# Antibody variants against a Methanospirillum HicA family toxin

Target, a type II toxin-antitoxin system HicA family toxin from Methanospirillum: MPSRKFVALLTKGNARLIRQRGTSHAIFERISGGIKYHAPVVMAKDELSSHYMLIVLRQLGFTDDEIEDLLG

Starting antibody Fv: VH: EVQLVESGAEVKKPGSSVKVSCMASGGSFSNYVYSWVRQAPGQGLEWMGGIIPVFDIINYAQKFQGRVTITADASTSTVYMELSSLRSEDTAVYYCARISLESITGEDDDVDDVWGQGTTVTVSS VL: QSALTQPASLSGSPGQSITISCSGSSSKLFGYMYISWYQQHPGKAPKLIIYDNSKRPSGVSDRLSGSKSGTTASLTISGLQAEDEADYYCSSWGTYASVVFGGGTKLTVL

The site combines a helical face, including target H51, I55, R58, Q59 and E68, with strands bearing I27 and P40. The light chain mainly covers the helices, while heavy CDR-H2 meets the strands. Numbering is sequential along each chain.

All structures and binding changes here are computed from predicted interfaces, not measured. Each mutant is compared with the baseline, the best design so far.

## 1. Light G94R

Light G94, in CDR-L3, only grazes target I55 and R58. With arginine, predicted affinity rises, and this mutant becomes the baseline.

Light R94 packs against target R58 despite their like charges, and heavy I104 and light Y32 gain backbone hydrogen bonds to target H51. The added contact probably outweighs the repulsion.

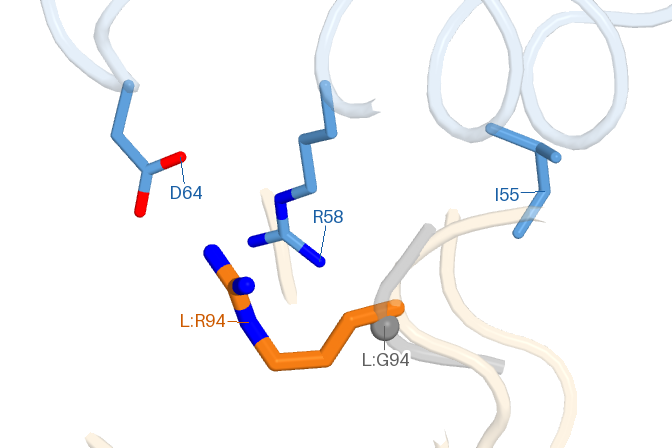
Light G94R beside target I55, R58 and D64, with the old side chain gray, the new one orange and target residues blue. Each close-up shows one of several predicted models, with close polar atoms joined by dashes; the description keeps to bonds found in a majority of the models.

## 2. Heavy V54T; light Y32T, Y34V, R94K

Heavy V54 brushes target R21. Light Y32 rests on target S50 and L71, both tyrosines hydrogen-bond to H51, and light R94 lies against R58. The mutant ranks lower.

Light T32 reaches target L54 and R58 instead, and V34 only packs on H51. Light K94 makes faint contact, heavy T54 nothing steady. Losing the rings may matter, but no replacement is isolated.

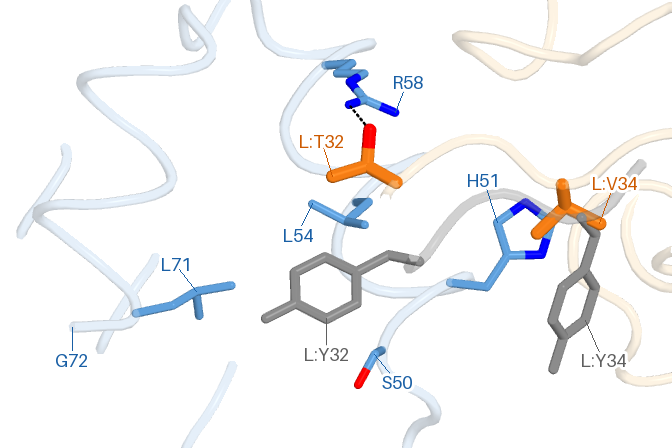
Light Y32T and Y34V near target S50, H51, L54, R58 and L71.

## 3. Light V99A

Light V99, in CDR-L3, has no steady target contact. Predicted affinity is essentially unchanged, so valine stays. Alanine is equally uninvolved, which likely explains the tie.

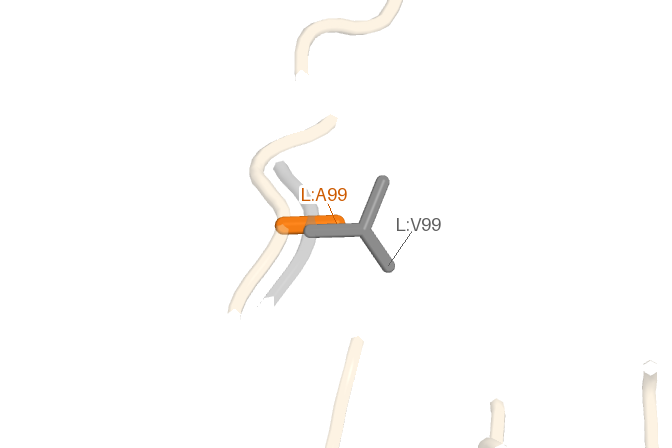
Light V99A, with no target residue close enough to draw.

## 4. Heavy T105W, E107V; light K28V, Y34G

In CDR-H3, heavy T105 and E107 touch target Y52, and E107 forms a salt bridge with K45. Light K28 skims target E68, while Y34 packs on and hydrogen-bonds to H51. The predicted effect is strongly negative.

The model finds no reliable placement. Added bulk, a missing charge and a deleted ring are all possible causes.

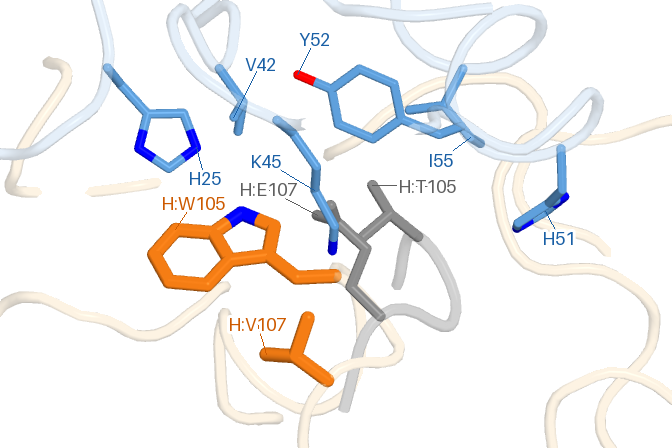
Heavy T105W and E107V overlaid on the earlier pose, near target K45, H51 and Y52.

## 5. Light A97T

Light A97, in CDR-L3, just reaches target Q59. Threonine is expected to enhance affinity and is carried forward.

Light T97 hydrogen-bonds to target Q59 through both backbone and side chain. A small hydroxyl group plausibly suits the glutamine amide, which both donates and accepts hydrogen bonds.

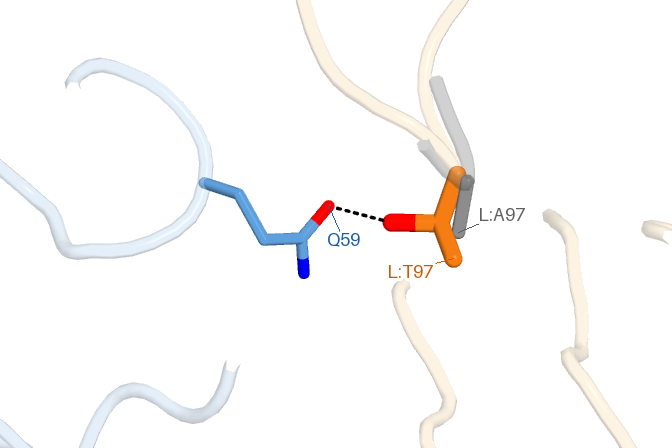
Light A97T beside target Q59.

## 6. Light T97D

Aspartate replaces the light-chain threonine bonded to target Q59. Predicted affinity falls sharply.

No dependable pose emerges, so any explanation is tentative. Aspartate cannot donate a side-chain hydrogen bond, and its charge may be costly to bury, even near target R58.

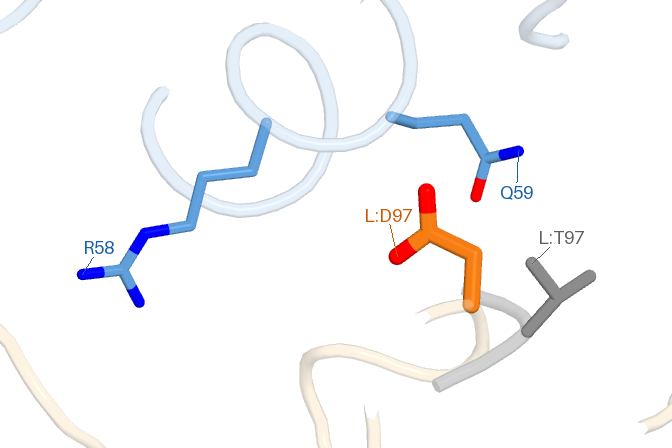
Light T97D overlaid on the earlier pose, near target R58 and Q59.

## 7. Light Y32G

Light Y32, in CDR-L1, packs against target S50 and L71 and makes a backbone hydrogen bond to H51. Glycine is inferior by the score.

The hydrogen bond survives but the packing disappears, suggesting that the ring itself contributes.

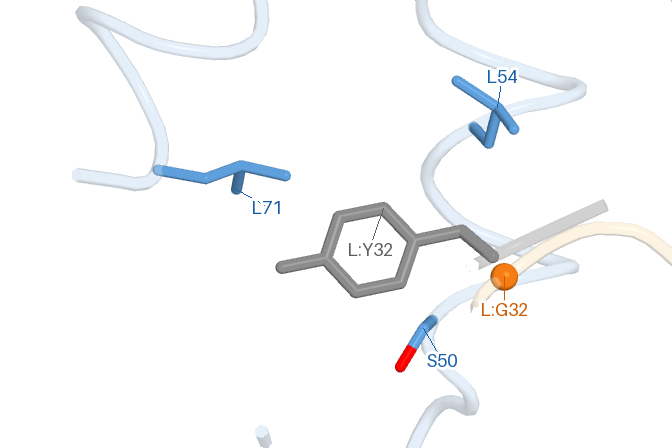
Light Y32G near target S50, L54 and L71.

## 8. Light L29R

Light L29 nestles among target L54, D64, I67 and E68. Arginine ranks about level, and leucine is kept.

Light R29 only skims target D64, and light Y32 loses its contacts. Heavy T105 and E107 meanwhile gain contacts around target H51, Y52 and I55, which may compensate.

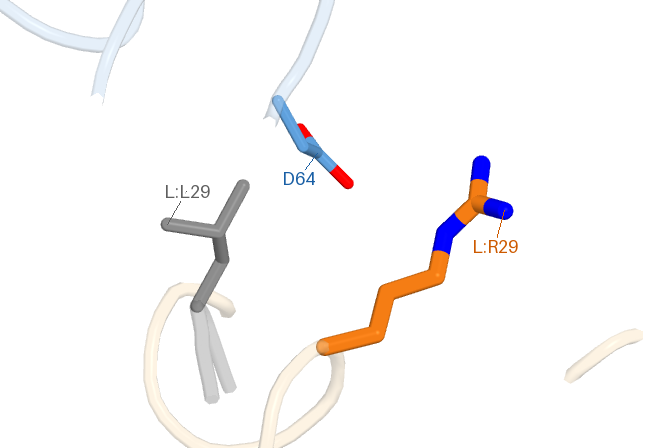
Light L29R near target D64, with the old binder overlaid on the new pose.

## 9. Heavy F55Y; light Y34E, R94Y, T97A

Heavy F55 covers target R21, I27 and P40. Light Y34 touches target H51, R94 meets R58, and T97 bonds to Q59. Together the replacements are expected to reduce affinity.

Light E34 and Y94 keep their partners, but heavy Y55 loses target R21, and the heavy E107 salt bridge breaks. Light A97 gives up the Q59 bonds, undoing an earlier gain and probably explaining part of the drop.

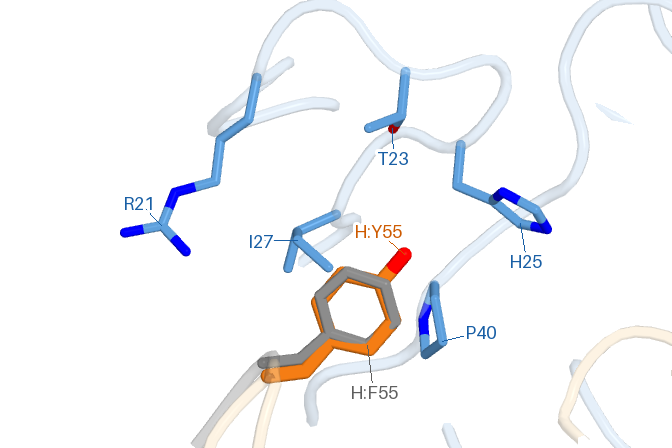
Heavy F55Y near target R21, H25, I27 and P40.

## 10. Heavy F55N, I104M; light Y32R, M33G

Heavy F55 lies on the target strands, while I104 packs on target I55 and bonds to H51. Light Y32 contacts target S50, H51 and L71, and M33 grazes H51, L54 and R58. The predicted effect is negative.

Heavy N55 retains only target I27, and M104 only I55. Light R32 keeps tyrosine's partners and G33 remains marginal, but light T97 loses its Q59 bonds. The blame cannot be assigned to one replacement.

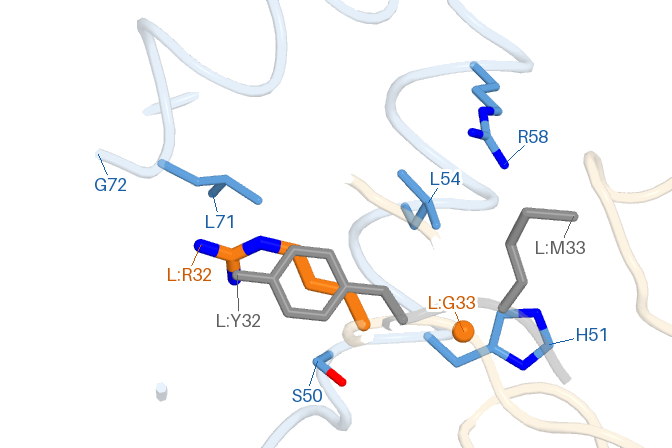
Light Y32R and M33G near target S50, H51, L54 and L71.

## 11. Heavy I57V

Heavy I57, in CDR-H2, sits against target H38 and A39. Valine leaves predicted affinity about the same and is not adopted. It still touches target H38, so a slightly smaller aliphatic group seems sufficient.

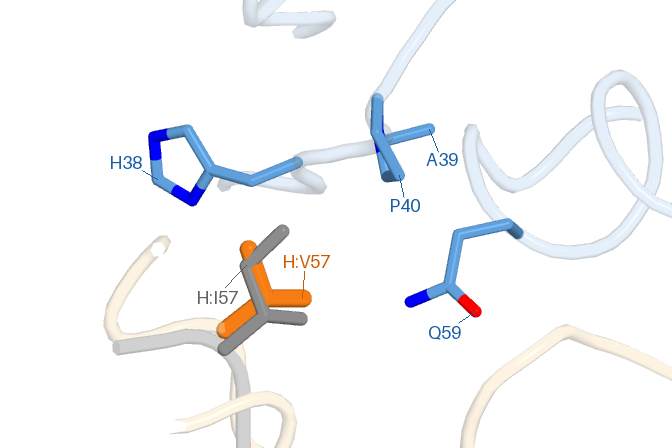
Heavy I57V near target H38, A39, P40 and Q59.

## 12. Heavy V54W

Heavy V54 makes a backbone hydrogen bond to target R21. By the score, tryptophan is equivalent, and the baseline stands. It packs on that arginine instead, apparently an even trade.

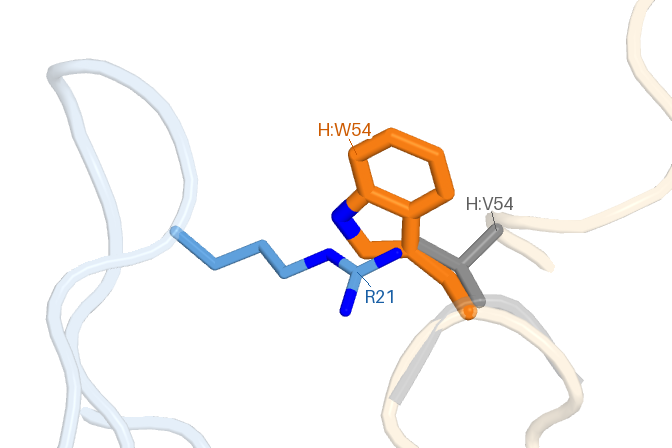
Heavy V54W beside target R21.

## 13. Heavy I57Y

Tyrosine replaces the heavy-chain isoleucine that contacts target H38 and A39. This mutant ranks lower.

The ring lies against target Q59 instead, and light T95 and T97 each lose a hydrogen bond to that residue. Since valine is tolerated, the likely problem is bulk intruding on CDR-L3's partner.

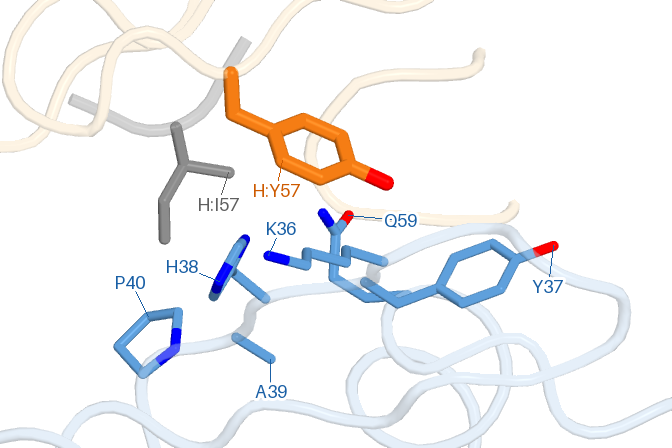
Heavy I57Y near target H38, A39, P40 and Q59.

## 14. Light K28D

Light K28, in CDR-L1, leans on target E68. Reversing its charge has no clear predicted effect, so lysine remains.

Light D28 makes a backbone hydrogen bond to target R58 but sits near the like-charged D64. These effects may cancel.

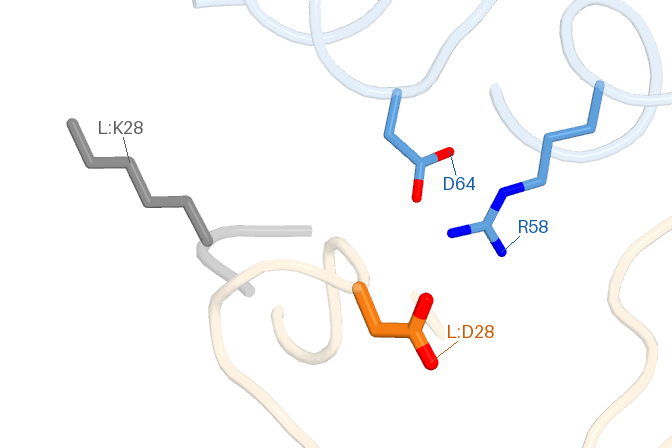
Light K28D near target R58 and D64, with the old binder overlaid on the new pose.

## 15. Light T95L

Light T95 packs against target R58 and Q59 and hydrogen-bonds to the latter. Leucine is expected to reduce affinity greatly.

It makes no steady target contact, and heavy I104 and light Y32 lose their bonds to target H51. A larger side chain without a hydroxyl seems to unsettle the wider interface.

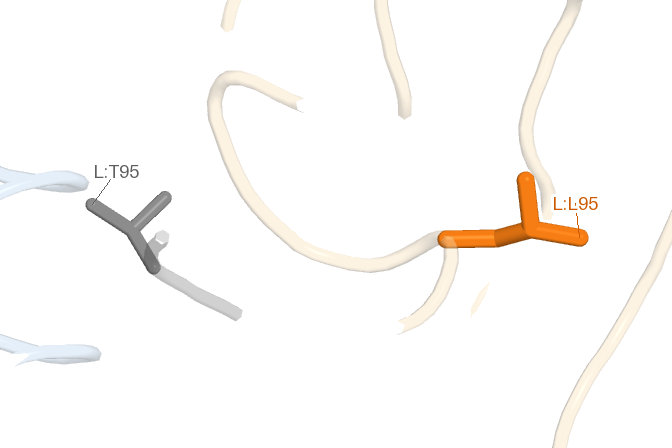
Light T95L with the old binder overlaid on the new pose and no target residue close enough to draw.

## 16. Light L29A, Y34V, Y96T, T97K

Light L29 sits by target L54 and I67, and Y34 on H51. Light Y96 spans target P40, I55, V56 and Q59, bonding to Q59 as T97 does. The mutant is far inferior by the score.

Its placement is too uncertain to read contacts from. Shrinking these packing residues while adding charge beside target Q59 plausibly removes too much support, though individual effects are unknown.

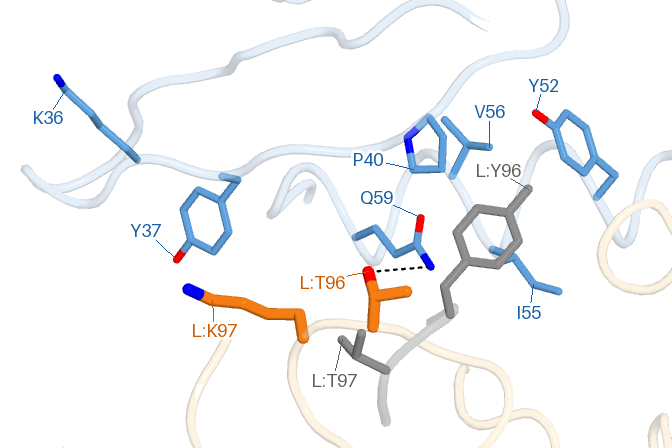
Light Y96T and T97K near target P40, I55, V56 and Q59.

## 17. Heavy T105A, D109E; light G31E, V99A

Heavy T105 packs on target Y52, whereas heavy D109 and light G31 and V99 have no steady target contact. Predicted affinity rises, and all these replacements enter the baseline.

Heavy A105 only brushes target S49, H51 and Y52, and the other new residues stay out of steady contact. Heavy F55 and light Y96 even lose some packing. The contacts do not explain the gain, and only light V99A has been tried alone, without clear effect.

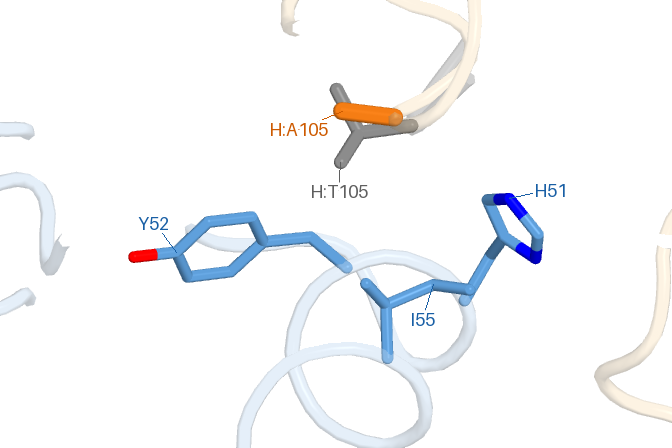
Heavy T105A near target H51, Y52 and I55.

## 18. Light R94K

Light R94 packs against the like-charged target R58. Lysine ranks about the same, and arginine stays.

Light K94 only grazes target L54, I55 and R58, so close packing on R58 appears dispensable with this similarly long, basic side chain.

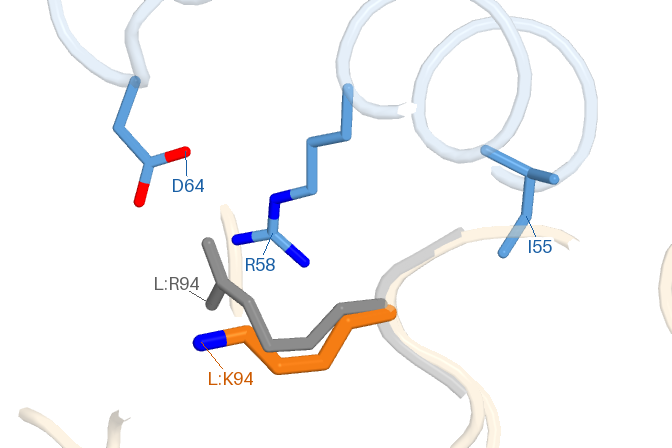
Light R94K near target I55, R58 and D64.

## What the predictions favor

The best design is mutant 17, carrying heavy T105A and D109E with light G31E, G94R, A97T and V99A. It ranks far above the start, and its predicted interface is confident.

Final sequence: VH: EVQLVESGAEVKKPGSSVKVSCMASGGSFSNYVYSWVRQAPGQGLEWMGGIIPVFDIINYAQKFQGRVTITADASTSTVYMELSSLRSEDTAVYYCARISLESIAGEDEDVDDVWGQGTTVTVSS VL: QSALTQPASLSGSPGQSITISCSGSSSKLFEYMYISWYQQHPGKAPKLIIYDNSKRPSGVSDRLSGSKSGTTASLTISGLQAEDEADYYCSSWRTYTSAVFGGGTKLTVL

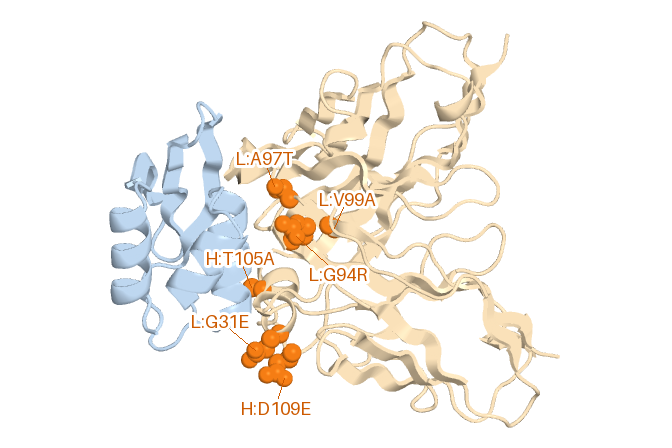
The final complex, with the target pale blue, the binder pale orange and side chains differing from the start as orange spheres.

The predictions favor small hydroxyl side chains around target Q59: threonine at light 95 and 97, flanking Y96, which packs on target P40 and I55. At light 94, arginine beats glycine despite nearby target R58, and lysine does about as well. Light 32 favors a ring over glycine against target S50 and L71.

On the strands, heavy 57 suits a modest aliphatic residue. The final interface also uses heavy F55 on target I27 and P40, heavy I104 and light Y34 at target H51, and the heavy E107 salt bridge to target K45, although none is tested alone. Heavy 54 and light 28, 29 and 99 tolerate the single replacements tried.

The predictions argue against leucine at light 95, aspartate at light 97, glycine at light 32 and tyrosine at heavy 57. Above all, they favor leaving the hydrogen bonds around target Q59 intact.